Tuning a minibinder against a bacterial hemerythrin family protein

The binder covered a mostly helical surface of a hemerythrin family protein from a Calditrichota bacterium, along with the neighboring loops and the start of the chain. That surface mixed methionines, valines and aromatic rings with polar and charged side chains. The structures were all computed, and every effect on binding was judged from a model's assessment of the predicted interface, with nothing measured.

Target sequence: MTFMPWKDEYSVGVQLFDDQHQKMFQFINDLNDAMMDVEEQAVLFAIIEGLIEYTKKHFKDEEDNLRRHCFSGLAEHEAEHQKLTKSVIDFSVENKNHDSSVTVKVMDFLYHWITDHILDSDKKYSEFLKGKEIIGDV

Starting binder, 88 residues: SRREANRPMVRQLFRRALAALARLRELRAAGDRSAARRYAEDYYAEAVELIIDYREKDGIDLDGLIDLDEFRELQAFLRDYRRRKAAQ

Co-folded model of the target and the binder:
């Protein structure tokens, strides 16, 4: 059973970014599966670090394309990306500093963290980027 | 909205809690006393606690969203888990 199934309502109308969002979902689903299979904590933290690194790549790809096309909301979108990046890093550092295990509360945080990004931030560029050239890879 | 996003999360927590309980029952039937059994107990308890928080703190109506008889069974198991942890 998939923890975060992809749904059409998450689409931002840009195939590259929809593919990248689905890969971010896959990191979260892999984390949940590893937790249910009782993998070592080091494995769980490695998945979280992979998600954070991929998120930085994804945000850069979004920002580069929005800049290339002169999206008027670019500065606001960058600020939202900076807040989201800081929140997941702070959460990860706090979790490690308290010698905490990866728990279901981590899954709850990550679920809302990614869905807030897509639904509240990325949807704002959907109409603007339709039909425009998008450069990058998954 | 944020409240609309909470309902899918509650359903996923419920499905995962049921899976964890099924896993726990298998481990108990096999006589397993390993870390896997303890982790399944902790995952299950945390998932059920989060569902209760969504109901009580975010006002999510569970009726029609999840099977209430099954949830009652999950809650009974959580009460037993809490008793065992308090005795440690």
């Amino acid at each position: 059973m998939t923890f975060m199934p992809w749904k059409d309502e998450y689409s931002v109308g840009v195939q590259l970014f929809d593919d990248q969002h689905q890969k971010m979902f896959q990191f979260i689903n892999d984390l949940n599966d590893a937790m249910m299979d009782v993998e070592e904590q080091a494995v769980l933290f490695a998945i979280i670090e992979g998600l954070i690194e991929y998120t930085k790549k994804h945000f850069k790809d979004e920002e580069d394309n929005l800049r290339r096309h002169c999206f008027s909301g670019l500065a606001e979108h960058e600020a939202e990306h900076q807040k989201l990046t800081k929140s997941v890093i702070d959460f990860s550092v706090e979790n490690k500093n308290h010698d905490s295990s990866v728990t279901v509360k981590v899954m709850d945080f990550l679920y809302h963290w990614i869905t807030d990004h897509i639904l509240d931030s990325d949807k704002k560029y959907s109409e603007f980027l339709k039909g425009k050239e998008i450069i990058g890879d998954v | 909205s944020r409240r609309e996003a909470n309902r899918p999360m509650v359903r996923q927590l419920f499905r995962r809690a049921l899976a964890a309980l099924a896993r726990l029952r298998e481990l108990r039937a096999a006589g397993d006393r390993s870390a896997a059994r303890r982790y399944a107990e902790d995952y299950y308890a945390e998932a059920v606690e989060l569902i209760i928080d969504y109901r009580e703190k975010d006002g999510i109506d569970l009726d029609g969203l999840i099977d209430l008889d099954e949830f009652r069974e999950l809650q009974a198991f959580l009460r037993d888990y809490r008793r065992r942890k308090a005795a440690q």

The binder faced the target with its first two helices. Each design added mutations to the working design, meaning the best one up to that point, and was compared with it.

The first design carried A47W, in helix 2, and was expected to bind about as well as the start. The alanine had only grazed target V104, whereas tryptophan lay against target F3, M36 and V104. Meanwhile, binder Y43 lost its hydrogen bond to target N32 and its contact with M36 and V104. The big ring seemed to have traded one set of contacts for another, and alanine stayed.

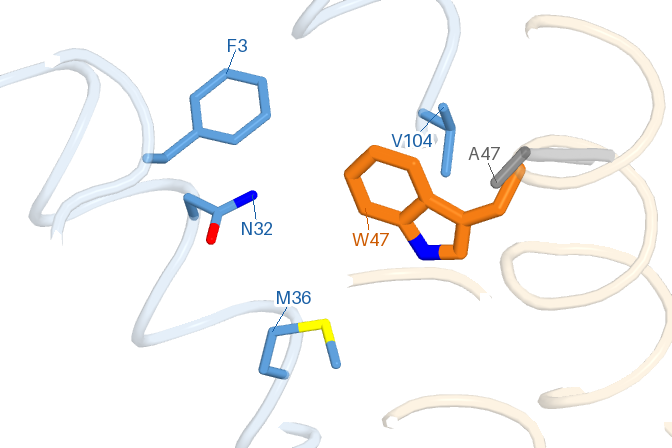
A47W beside target F3, N32, M36 and V104, with the old side chain gray, the new one orange and target residues blue. Here and below, any dashes link polar atoms that lie close in one sampled model; the text goes by what most predictions agree on, which may be fewer bonds.

Pairing L13F in helix 1 with Y39W in helix 2 also left predicted binding about level. Phenylalanine reached target F3, V104 and D108, where leucine had only brushed V104, and tryptophan kept the tyrosine's contacts with target M35 and V38. However, binder M9 came off target D108 and binder R16 came off target F3, perhaps offsetting the gain. Neither mutation was kept.

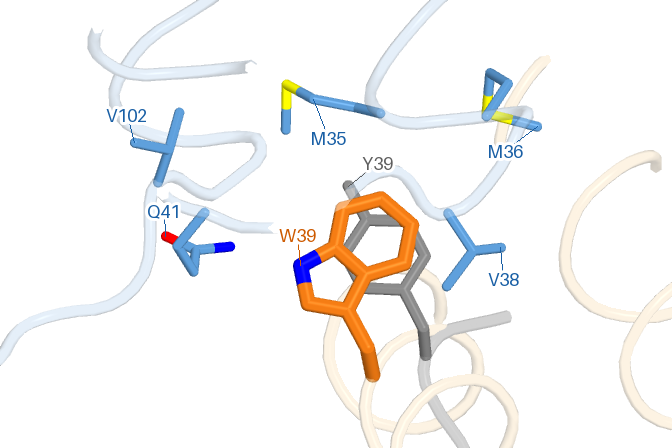
Y39W with target M35, M36, V38, Q41 and V102.

A40V, in helix 2, was expected to make a stronger binder and became the working design. Alanine had no consistent contact, while valine just reached V38 in a target loop. Binder Y39 also gained a hydrogen bond to the backbone of target V102. With so little direct contact, the branched side chain may have helped partly by settling its neighbors.

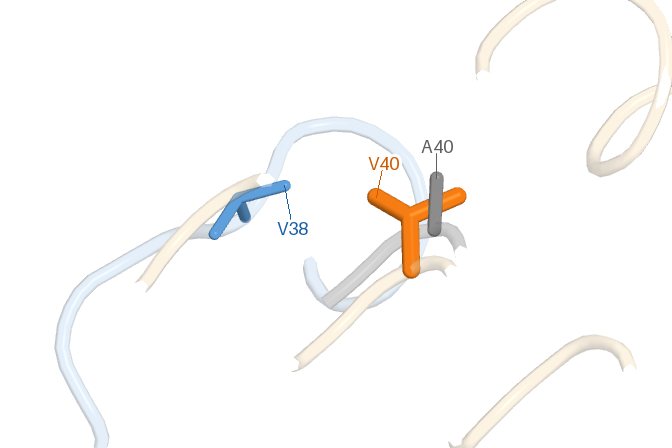
A40V next to target V38.

L13M with Y39D was expected to be a much weaker binder. Binder L13 had only skimmed target V104, but Y39 had rested on target M35 and V38 and bonded to the V102 backbone. The model could not place the mutant reliably. Putting a short carboxylate against nonpolar side chains was the likelier problem, although the two mutations were not separated.

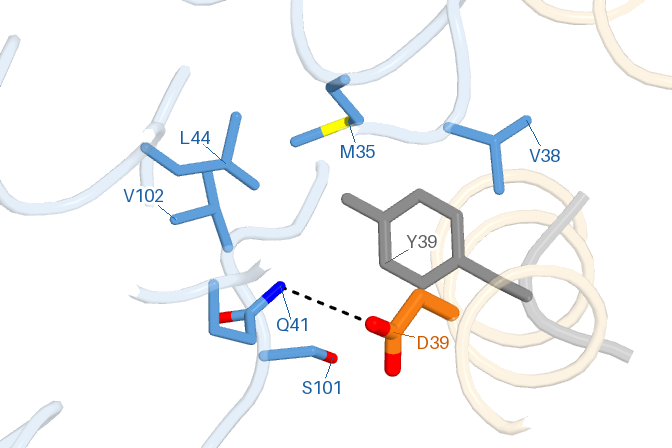
Y39D among target M35, V38, Q41, L44, S101 and V102.

A weaker binder was also predicted for E46L, in helix 2. Glutamate had lain along target T103 and V104 and hydrogen bonded to the V104 backbone. Leucine kept the packing and added target K105, but its side chain could not accept that bond. Binder Y39 also lost its hold on target M35 and V102. New contacts elsewhere, including a backbone bond between binder D42 and target V104, apparently did not compensate.

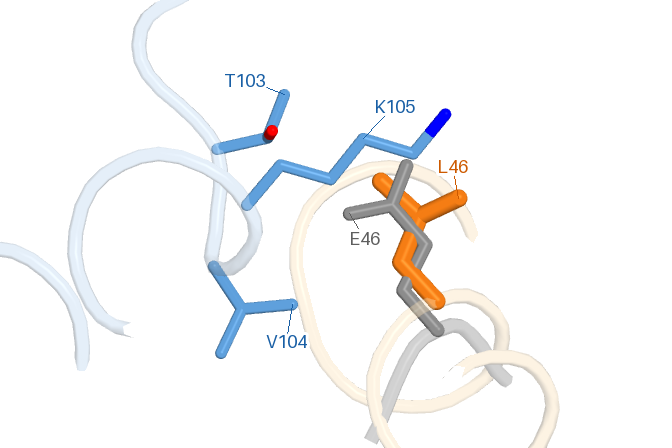
E46L against target T103, V104 and K105.

With R11L, in helix 1, the expected binding was essentially unchanged. Arginine had sat near target K7, another positive charge, and leucine made no lasting contact. Any repulsion between the two was probably too mild to matter, so arginine remained.

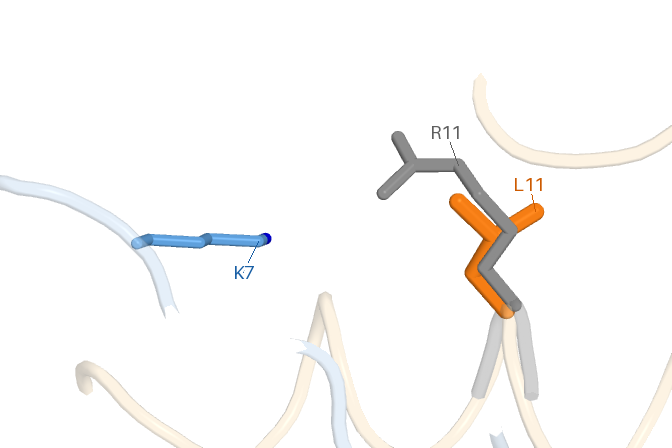
R11L near target K7.

The design combining Q12Y and A36M was expected to be a weaker binder. In helix 1, Q12 had leaned on target F3, and in helix 2, A36 had made glancing contact with target V38. No dependable arrangement emerged for the mutant. Both replacements were larger, which made crowding plausible, but neither could be singled out.

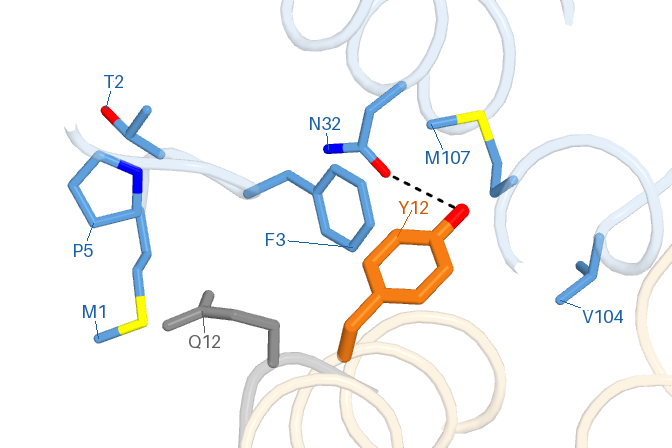
Q12Y with target M1, T2, F3, P5, N32, V104 and M107.

Q12E together with R15Q, both in helix 1, likewise gave a weaker predicted binder. The original residues had sat by the start of the target chain, Q12 on F3 and R15 just reaching M1. The mutant's placement was uncertain, leaving no contacts to compare. The pair made the helix more negative, which may have been unwelcome on a target rich in acidic residues.

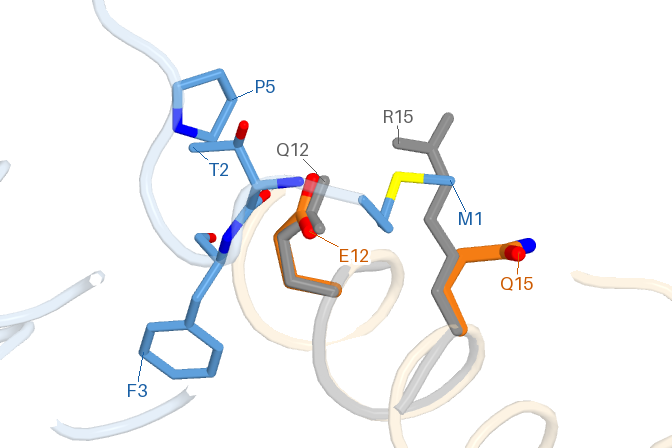
Q12E and R15Q beside target M1, T2, F3 and P5.

L50F, in helix 2, was expected to bind far more weakly. Leucine had fitted against target D108, and with phenylalanine the model found no convincing way to dock the binder. Since both residues are hydrophobic, shape was the likely issue: a broad, rigid ring may not have fitted between the binder and the target helix.

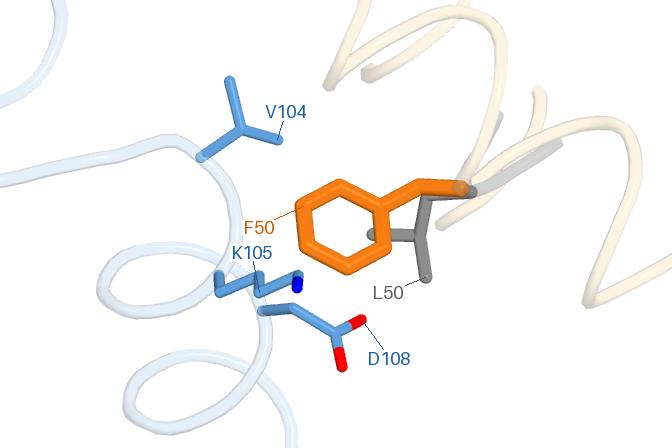
L50F, laid onto the earlier design's pose, with target V104, K105 and D108.

Predicted binding also fell steeply with M9E, in helix 1. Methionine had stretched across target F3, D108 and Y111, while the glutamate version had no trustworthy bound structure. The mutation presumably removed a flexible nonpolar partner for the two rings and brought a negative charge up to D108.

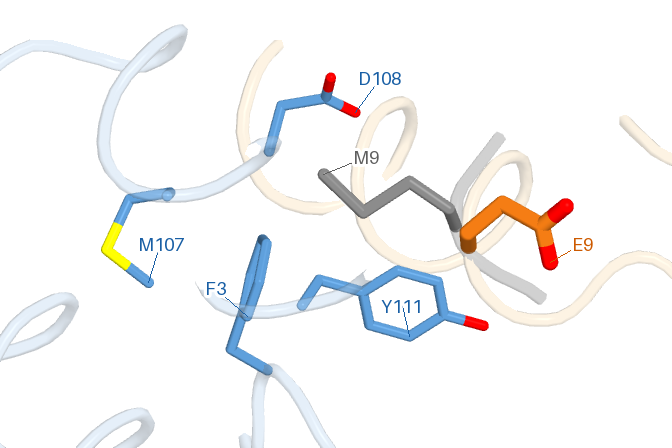
M9E, laid onto the earlier design's pose, with target F3, M107, D108 and Y111.

A47L was expected to be a stronger binder, and it joined A40V in the working design. Alanine by then rested on target V104, and leucine did the same with more nonpolar surface. Binder R16 gained a salt bridge to target D33 and binder A20 met target M36, although the bond from binder Y39 to target V102 disappeared. Leucine may have filled the space without disrupting Y43 as tryptophan had, though that earlier design lacked A40V.

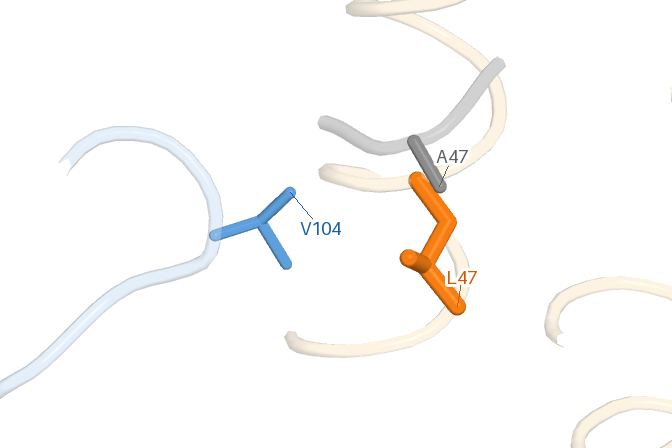
A47L against target V104.

For A36Y, the expectation was a weaker binder. The small alanine had nestled against target V38, but tyrosine found no stable partner. Binder A20 lost target M36, which binder Y39 picked up. This suggested that a large side chain fitted poorly here, consistent with the earlier design containing A36M.

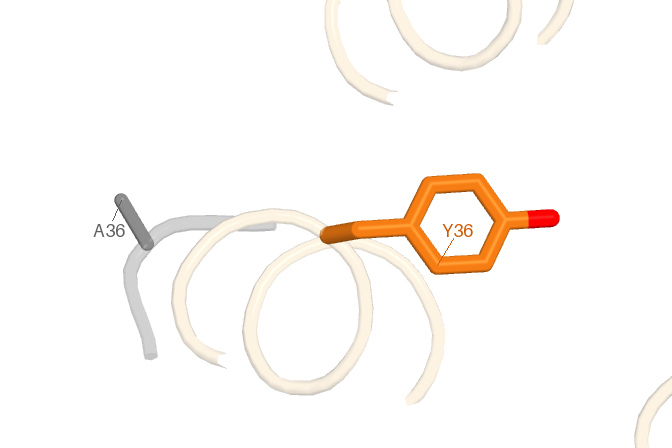
A36Y, with the old binder laid onto the new pose and no target residue close enough to be drawn.

L13K was expected to be a far weaker binder. Leucine had been touching target F3 at this stage, and the lysine mutant could not be positioned with confidence. The site had accommodated phenylalanine in an earlier pair, so the likely cost was burying a charge in nonpolar surroundings.

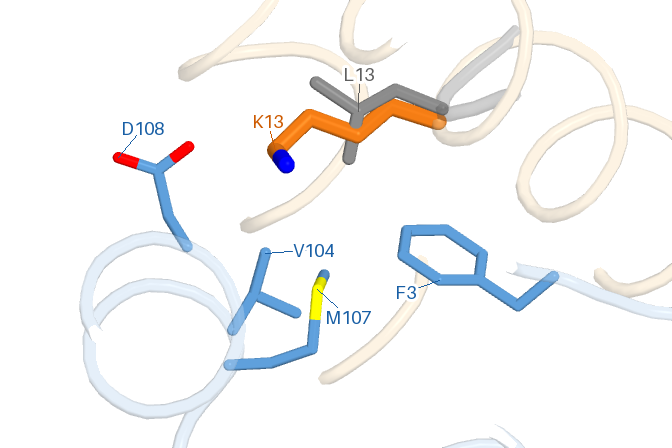
L13K, laid onto the earlier design's pose, with target F3, V104, M107 and D108.

M9R, too, came out as a much weaker binder in the prediction. Methionine had contacted target F3, M107, D108 and Y111, and arginine left the binding mode unresolved. In principle it could have paired with D108, but both charges had now fared badly here. That pointed to a need for an uncharged, hydrophobic side chain.

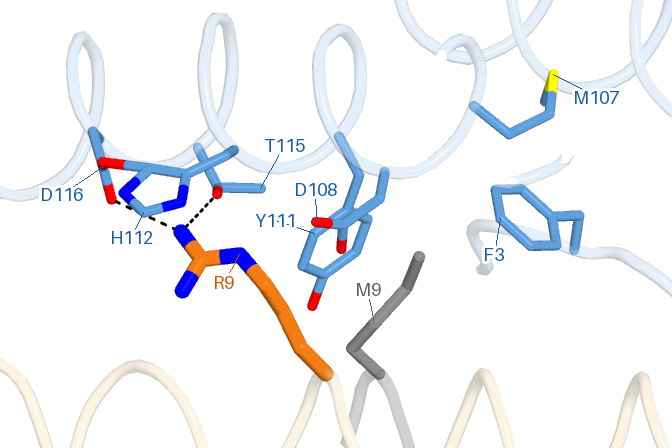
M9R with target F3, M107, D108, Y111, H112, T115 and D116.

A5S and R16Y, both in helix 1, together gave a design expected to be a much stronger binder, and both were carried forward. Alanine had touched target Y111 and bonded to it through the backbone. Serine kept the packing and hydrogen bonded to target H112 instead. Arginine had contacted target F3, N32 and M36 and paired with D33. Tyrosine gave up F3 and the salt bridge, but lay across N32, M35 and M36 and hydrogen bonded to N32. A ring with a hydroxyl plausibly suited this patch of methionines and an amide.

The whole binder also shifted. Its Q12 bonded to target N32, its R15 reached target M36 and its R23 reached target V38, while binder A20 and Y43 left M36 and binder Y39 left V38. The gain could not be assigned to either mutation alone.

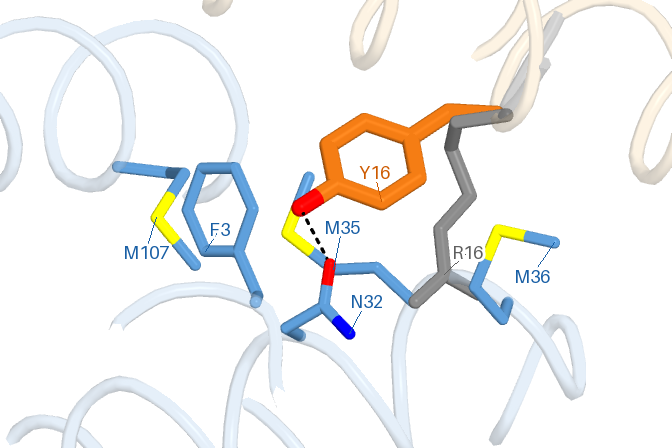
R16Y, with the old binder laid onto the new pose, beside target F3, N32, M35, M36 and M107.

Y54E, in helix 2, was expected to make a far weaker binder. Tyrosine had packed against target D108 and hydrogen bonded to both D108 and H112. Glutamate lost all of that and placed its negative charge near D108, probably repelling it. Binder S5 and L50 also lost their contacts, and new ones, such as binder N6 and M9 on target H112, evidently fell short.

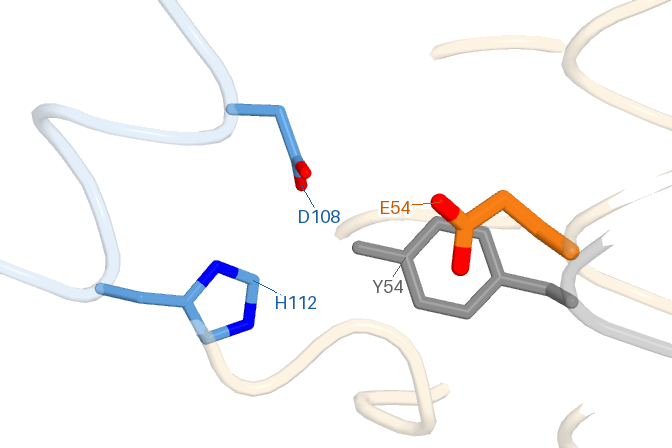
Y54E facing target D108 and H112.

The helix 2 pair D42Q and E46M was expected to be a weaker binder and was dropped. Glutamine replaced a close approach between binder D42 and target D99, both negative, with a hydrogen bond. Methionine kept the glutamate's contacts with target V104 and K105. These contacts did not explain the decline, though E46L had also done worse, hinting that glutamate was preferred beside K105.

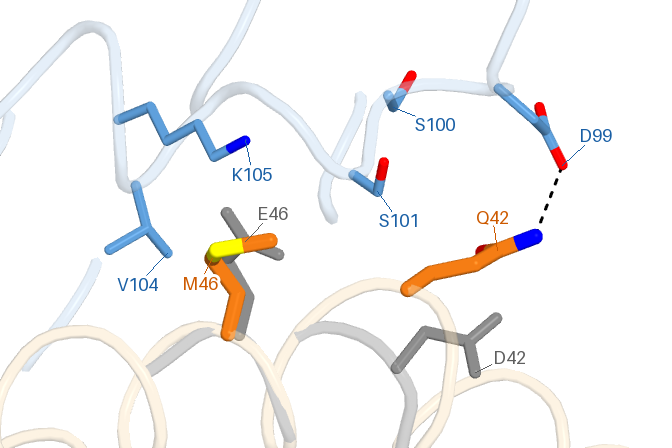
D42Q and E46M with target D99, S100, S101, V104 and K105.

The best design overall carried A5S, R16Y, A40V and A47L. It had a confidently modelled interface and was expected to be a much stronger binder than the start.

Final sequence: SRRESNRPMVRQLFRYALAALARLRELRAAGDRSAARRYVEDYYAELVELIIDYREKDGIDLDGLIDLDEFRELQAFLRDYRRRKAAQ

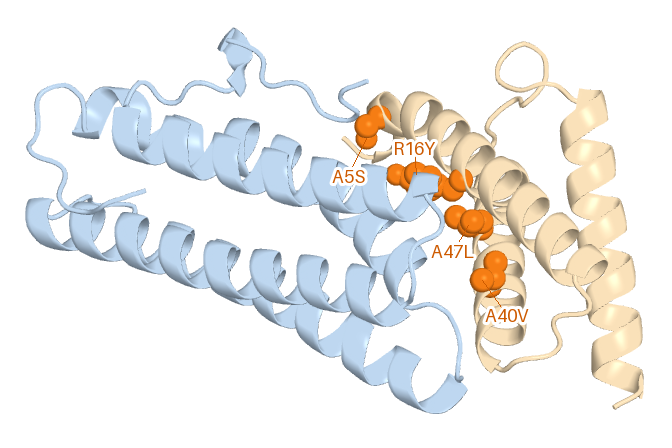
The final complex, with the target pale blue, the binder pale orange and the side chains that differ from the start as orange spheres.

For this target, the predictions favored hydrophobic side chains of the right size, edged by hydrogen bonds. On binder helix 1, that meant methionine at 9 against target D108 and Y111, a nonpolar residue at 13, and, as a pair, serine at 5 by target H112 and tyrosine at 16 on target N32, M35 and M36. On helix 2, they favored valine at 40 against target V38, leucine at 47 on V104, leucine at 50 on D108, and tyrosine at 54 bonding to D108 and H112. Binder Y43 also covered target M35 and V104, but was never varied.

The predictions went against charges at binder positions 9 and 13, an acid at 54, bulky rings at 36 and 50, and a hydrophobic replacement for E46. Keeping Q12 and an aromatic residue at 39 looked prudent, though that evidence came only from paired mutations. Extra contacts or the removal of a nearby like charge were not enough on their own to improve predicted binding.